The starting design is a helical minibinder of 63 residues: GLSPEEERLVEQAAKLQAARLIRRAYENFRRRLASPETFEEWRREAAARSPAMRAFLEEEDRR

Its target is an RHS repeat protein from a Bacillota bacterium: MSWPDGSLKTATNGAGTTTYTYGAVGRLERVVDPNNNVISYSYDRFGMCTKVAGPGGELRYTYDILGRIETVTDQQGQVTRYQYDELGRQKKVAYANGTETLYTYDVLSRLTSVVNRQSAAAGAIISSHKYTLNAAGQRIKIEEQGSVVEYGYGNLNRLTSEKRNGVVELDDSYTYDPVGNRLTKSALGGNAS

Predicted complex (target, then binder):
């Protein structure tokens, strides 16, 4: 098997032969599996893969100048757009259906909120979750539209209480045996149906 | 809450992490783009689109 520019390479096993086609600069352009399914790849001038096409359709990609995915376009032309903060953490995903998801983080880069909203000017909230974390990184409070859930933890990071205040009330406590199996669940007047 | 000194240390760590992202991207494209002409094209486009990358490239050229 040779490796000039534009060469073929094969791999053979019990399932059959897989054929790899490389372009002039040595980039993989095509894979044909033993069942003759074809996957093809296209690249931009900076060597980033901009298209993967197969029997089920194609996906197209753009990249920011740091080489991170900026958009993904499906075979129906629907675009998902990704945005990142200066620390490389994902901050926003915008979907073709006119909605977006926003992420925020604390100074230790732990996720503190997820907001789904319409992308239009008013930014109407579809759902939101805000997380309060303890020093160990466990979620001790989740604030949602219309409710607040608070969690208590024991010395071994075991969940010992769950209390929901809002539309549906809940006030549960849990105990454990020494090896971590839950022994009891106690409800305190909550609507735990 | 963090103390004022802890806040300064966290901010300093964030600046270093952001700088590491820039350097990592530079080194990845330097290795990926074997052609000097293509790498210079990437450098120009990167500097035009990212003030942080431009500052990094100017400092790198002084070394």

The binder lies mostly against target loops. Along helix 1, V10 meets target V107, A14 and L21 meet target L87, and I22 and A25 meet target L66. Binder F29 and R32 cover the target stretch around G47 and M48. After a short loop, helix 2 rests on target F46 and I65, with E41 and E45 forming salt bridges to target R45.

Every structure and outcome here is computed rather than measured, so each verdict on binding is a prediction. Substitutions are always in the binder, and each round is compared with the working design, the best so far.

## Round 1

What does L21->F + F29->R + R32->S + E41->I do across helices 1 and 2?

Prediction: It scores below the working design. Binder F21 reaches more of the target, but R29 trades packing on target M48 and G67 for a backbone hydrogen bond to target F46. Binder S32 makes no stable contact, and I41 gives up a salt bridge. These losses may outweigh the gains.

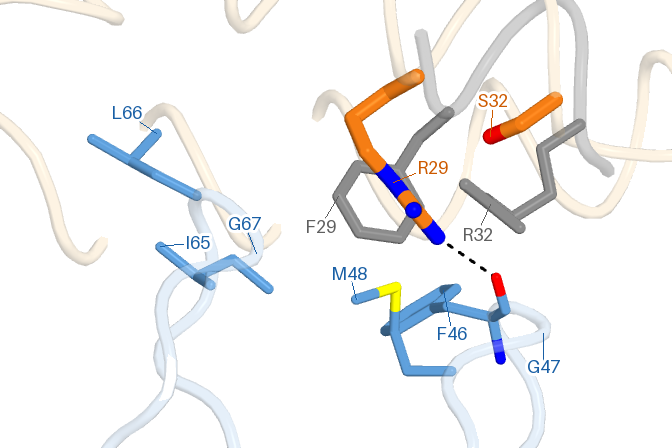
F29->R and R32->S near target F46, M48 and G67, with old side chains gray, new ones orange and target residues blue. Throughout, dashed lines are the polar contacts of just the one model drawn; the text follows the consensus of the predictions, so the two can differ.

## Round 2

How does A46->V, in helix 2, compare?

Prediction: The two designs score about the same. Valine touches target I65 as alanine does. Elsewhere, new contacts with target L87 and F46 may offset lost ones, including binder W42's hydrogen bond to the target I65 backbone. Alanine stays.

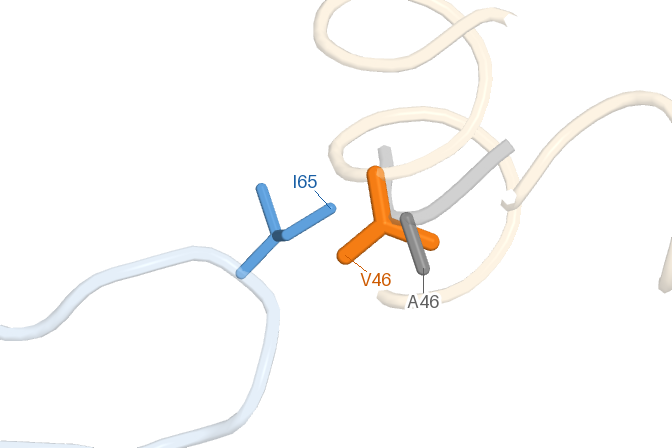
A46->V beside target I65.

## Round 3

What comes of R32->F, at the end of helix 1?

Prediction: The variant scores below the working design. Arginine packs against target G47 and M48 and hydrogen-bonds to the G47 backbone. Phenylalanine cannot donate that bond and settles on no target residue, which probably explains the drop.

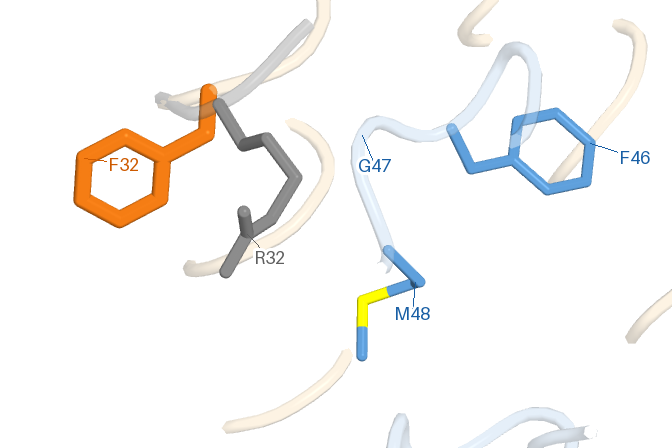
R32->F near target F46, G47 and M48.

## Round 4

How does A25->R fare, partway along helix 1?

Prediction: It scores far below the working design, and no reliable binding arrangement emerges. Alanine sits against target L66, where a long, charged side chain is probably hard to accommodate.

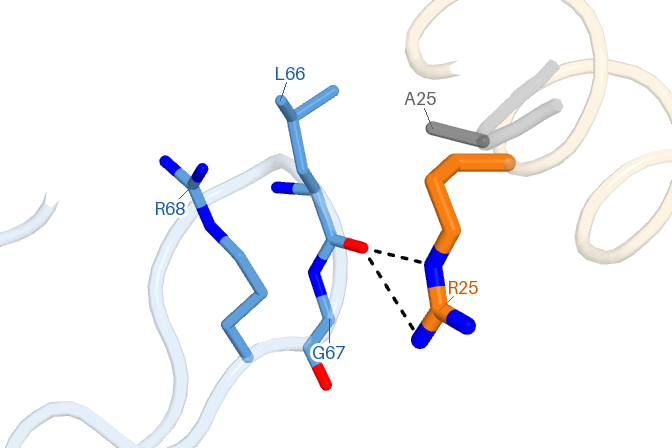
A25->R near target L66, G67 and R68.

## Round 5

What is the effect of L33->A, in the loop after helix 1?

Prediction: The score hardly moves, and the working design stands. Alanine loses leucine's contact with target F46, while binder R32 gains a backbone hydrogen bond to target R27. The leucine appears dispensable.

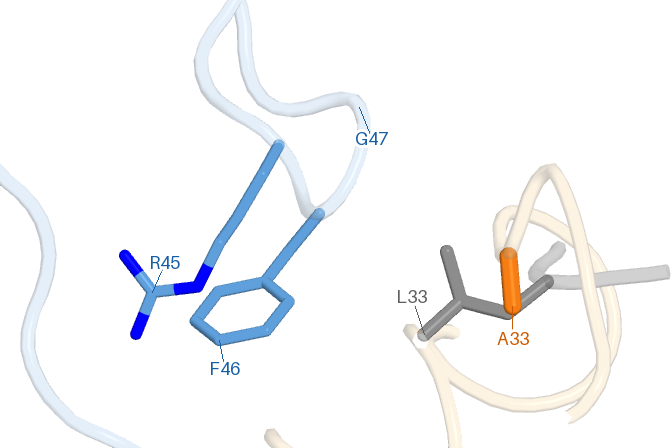
L33->A near target R45, F46 and G47.

## Round 6

What about E11->D + A25->V + A34->R + T38->I, running from helix 1 into helix 2?

Prediction: This set scores level with the working design and is not kept. Binder positions 11 and 34 have no lasting target contact before or after. Binder V25 still meets target L66 and I38 still meets target F46, so those sites seem to tolerate branched hydrophobic residues.

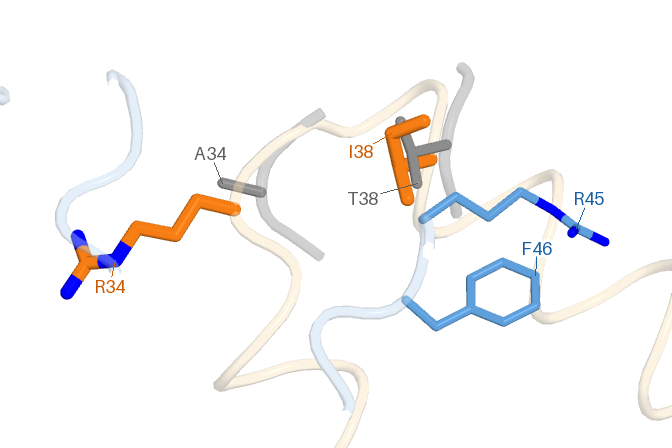
T38->I and A34->R near target R45 and F46.

## Round 7

Where does A18->V, in helix 1, leave the design?

Prediction: It scores above the working design and replaces it. Both alanine and valine only graze target E86 and L87, though binder E45 gains contact with target F46. The extra bulk may subtly adjust the fit, but the contacts offer no clear explanation.

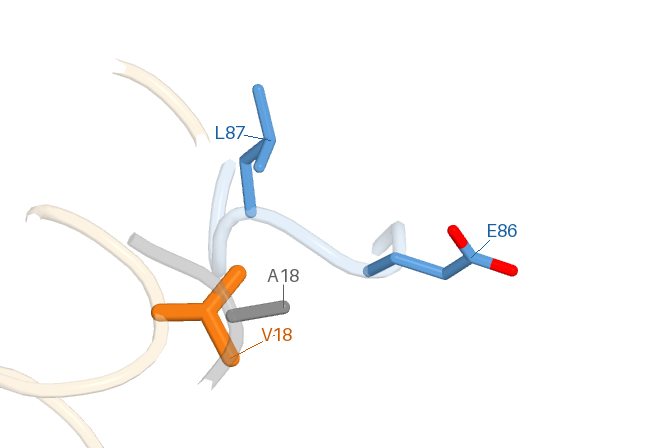
A18->V beside target E86 and L87.

## Round 8

What happens with L21->A + E45->A, one in each of the first two helices?

Prediction: The pair scores far below the working design, with no trustworthy model of the complex. Binder L21 only brushes target L87 and G88, whereas E45 pairs with target R45 and lies against F46. Alanine is probably too short for these contacts, though the two effects cannot be separated.

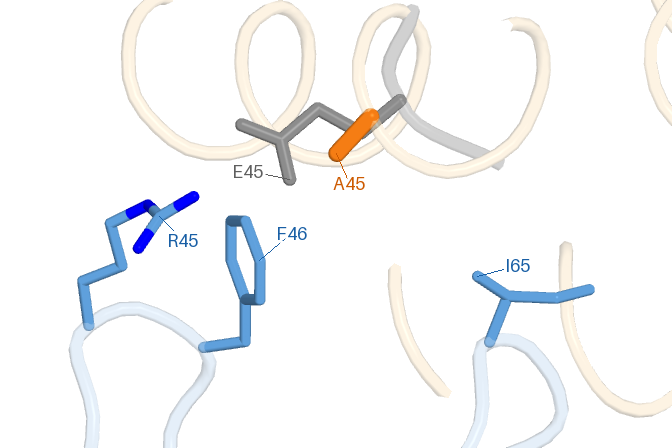
E45->A near target R45, F46 and I65.

## Round 9

How does F29->Y + L33->V perform, where helix 1 meets the loop?

Prediction: It scores much like the working design, which is retained. Tyrosine keeps phenylalanine's contacts with target F46, M48 and G67, though not L66, and valine takes over from leucine against target F46. Similar chemistry seems to give a similar fit.

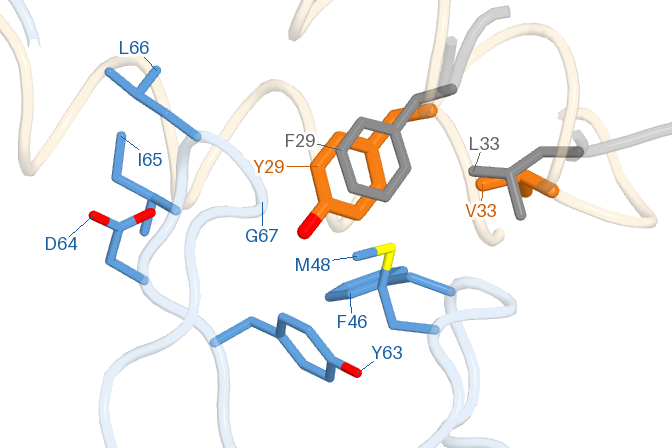
F29->Y and L33->V near target F46, M48, L66 and G67.

## Round 10

What follows from A14->D + V18->F + L21->M + R32->W, all in helix 1?

Prediction: The score falls far below the working design's, and the binder's placement is uncertain. Aspartate puts a charge where alanine meets hydrophobic target L87, phenylalanine and methionine reshape the nearby surface, and tryptophan replaces the arginine bonded to target G47. Any of these could contribute.

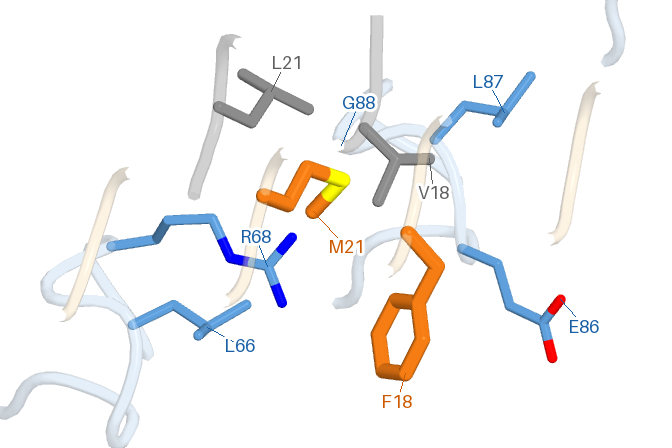
L21->M and V18->F near target E86, L87 and G88.

## Round 11

How does L21->M + A25->V + F29->N + R49->Q, in helices 1 and 2, turn out?

Prediction: It scores below the working design. Binder M21 only skims the target, while V25 and Q49 keep the contacts with target L66 and I65. The likeliest cost is N29, which holds none of phenylalanine's contacts with target F46, M48, L66 and G67.

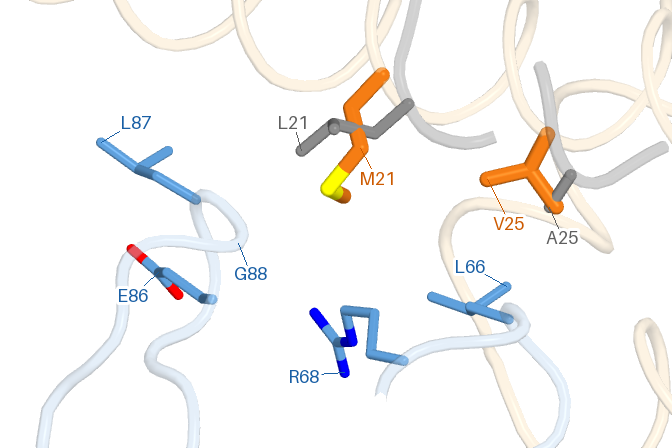
L21->M and A25->V near target L66, R68, E86 and G88.

## Round 12

What does F29->L + E45->A do, in helices 1 and 2?

Prediction: This variant scores far below the working design and cannot be placed dependably on the target. It removes both the ring at binder position 29 and the salt bridge to target R45. Both original side chains touch target F46, so shrinking them together may leave that patch poorly covered.

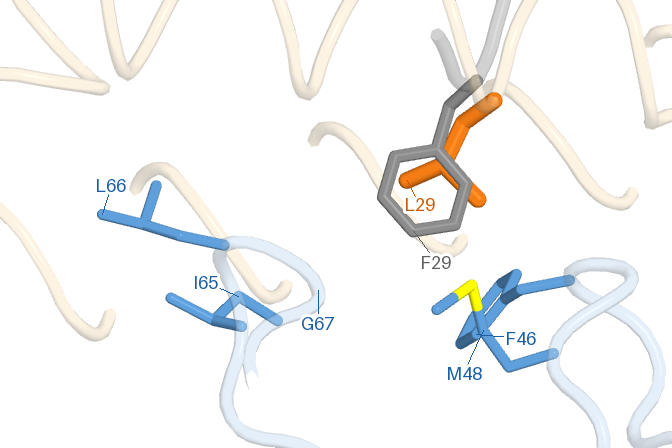
F29->L near target F46, M48, L66 and G67.

## Round 13

What is the result of F29->W + R32->Y + A34->V + E41->K, in and around the loop?

Prediction: The set scores far below the working design, without a credible bound structure. Lysine puts a positive charge where glutamate pairs with target R45, tryptophan may crowd the site by target M48, and tyrosine replaces the arginine bonded to target G47. No single cause is isolated.

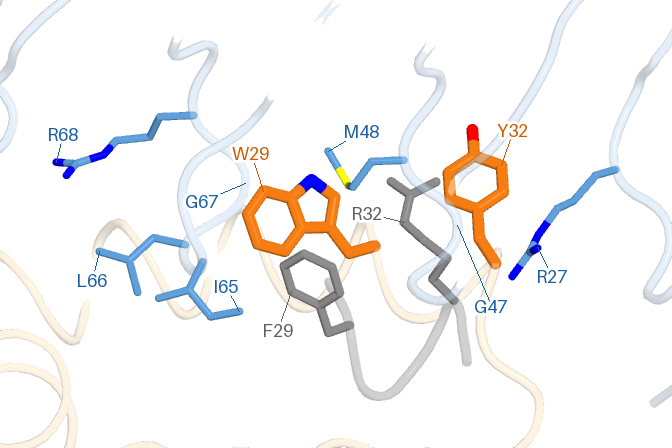
F29->W and R32->Y, laid onto the earlier design's pose, near target R27, G47, M48 and G67.

## Round 14

How does Q17->R + T38->I fare, in helices 1 and 2?

Prediction: It scores above the working design, and both substitutions carry forward alongside V18. Glutamine only grazes target L87, but the longer arginine lies along it and hydrogen-bonds to target S109. Isoleucine, like threonine, rests on target F46. The new arginine contacts are a plausible reason, though neither substitution is tested alone.

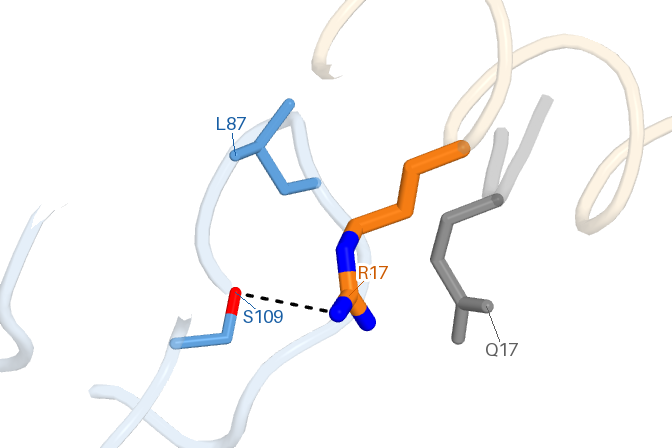
Q17->R beside target L87 and S109.

## Round 15

What comes of I22->F + E41->L + E45->N + M53->A, spread over three helices?

Prediction: It scores far below the working design. Binder F22 still meets target L66, and position 53 remains marginal. However, L41 and N45 lose both salt bridges to target R45 and their packing on target F46, which probably accounts for much of the decline.

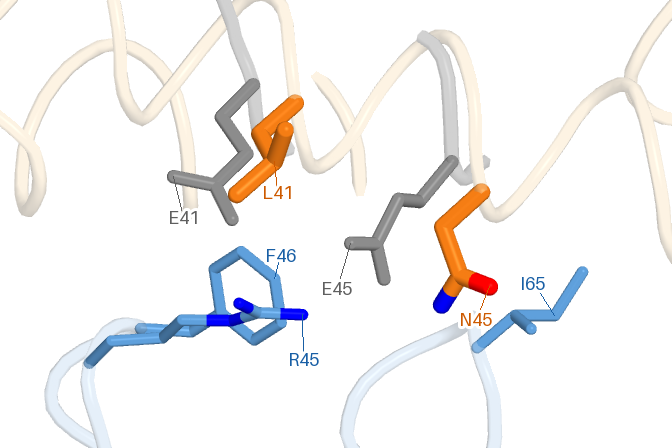
E41->L and E45->N near target R45, F46 and I65.

## Round 16

What happens with A25->V + F29->L + L33->I + E45->R, from helix 1 through helix 2?

Prediction: The combination scores far below the working design. Binder V25 and I33 keep their partners, but L29 reaches only target F46, losing M48, L66 and G67. The new arginine also sits close to target R45, likely turning attraction into repulsion.

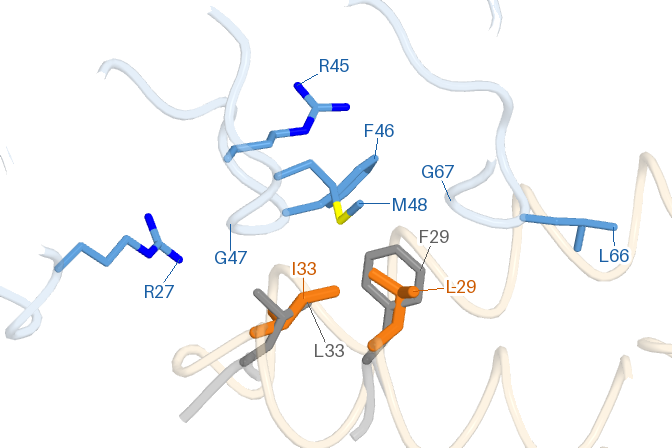
F29->L and L33->I near target F46, M48, L66 and G67.

## Round 17

How does L21->M + A25->N + A34->L + E45->M compare, across helix 1, the loop and helix 2?

Prediction: Its score is far below the working design's. Binder M21 shifts from target L66 to G88, and F29 also loses L66. Binder N25 hydrogen-bonds to the target L66 backbone but brings a polar group to a hydrophobic spot. Binder M45 keeps its packing without the salt bridge, and L34 finds no partner. Poorer coverage of target L66 may contribute.

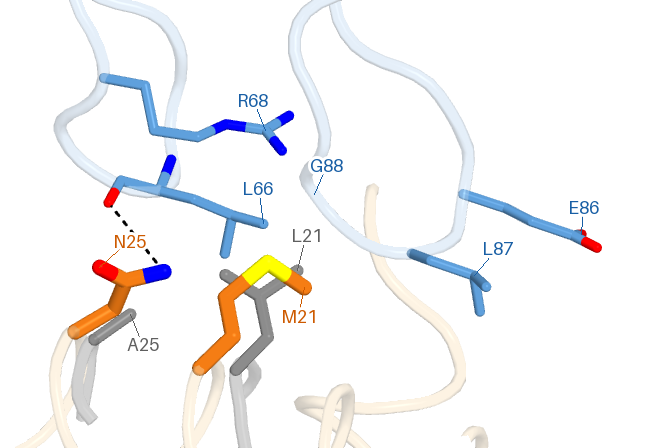
L21->M and A25->N near target L66, L87 and G88.

## Round 18

What does L21->Y + F29->Y + L33->T + E45->L do across the same three segments?

Prediction: It scores above the working design, and all four substitutions are kept. Where leucine meets target L66, binder Y21 spans L66, L87 and G88 and hydrogen-bonds to the target E86 backbone. Binder Y29 keeps phenylalanine's contacts and adds a bond to the target G67 backbone. Binder T33 still touches target F46, and L45 holds target F46 and I65 without the salt bridge. The tyrosines plausibly help by combining packing with hydrogen bonding, but the credit belongs to the set.

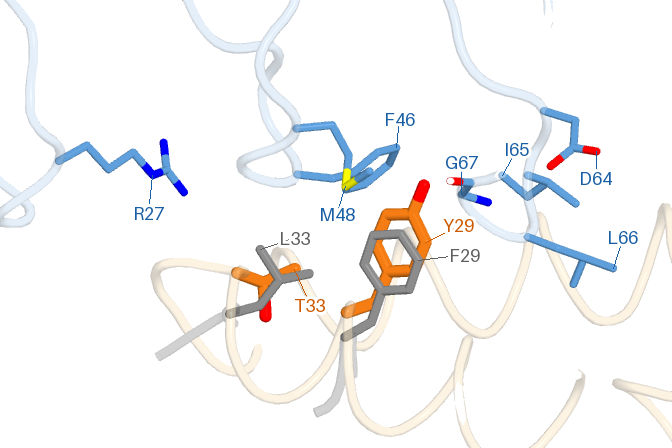
F29->Y and L33->T near target F46, M48, L66 and G67.

## What the target wants

The best design overall comes from round 18 and scores far above the start, with a confidently predicted interface: GLSPEEERLVEQAAKLRVARYIRRAYENYRRRTASPEIFEEWRRLAAARSPAMRAFLEEEDRR

It carries Q17->R + A18->V + L21->Y + F29->Y + L33->T + T38->I + E45->L.

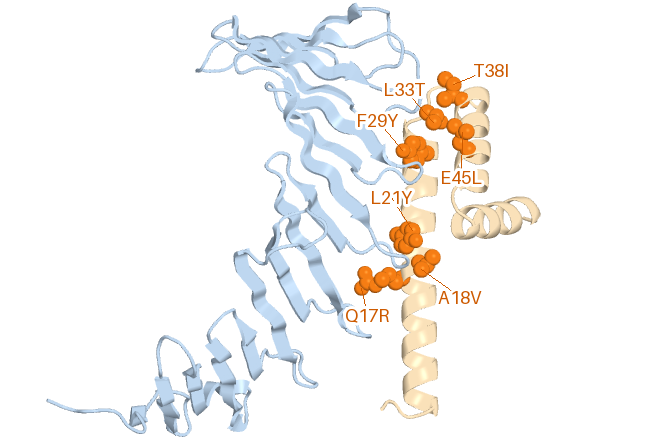
The final complex, with the target pale blue, the binder pale orange and side chains that differ from the start as orange spheres.

The predictions favor hydrophobic coverage of target F46, I65, L66 and L87, supported by hydrogen bonds to the loop backbones. On helix 1, they favor tyrosine at 21, phenylalanine or tyrosine at 29, and a small nonpolar residue at 25. Valine at 18 helps on its own. Arginine suits 17, reaching target S109, and 32, reaching target G47.

On helix 2, the favored design has I38, W42 and L45 against target F46, and keeps E41 paired with target R45. Its second salt bridge can be given up, but only the set with leucine at binder position 45 does so without a predicted loss. Binder position 33 is more forgiving.

The clearest things to avoid are arginine at binder position 25 and phenylalanine at 32. With less certainty, since they come from combined substitutions, the predictions also disfavor non-aromatic residues at 29, replacing E41, and positive charge facing target R45.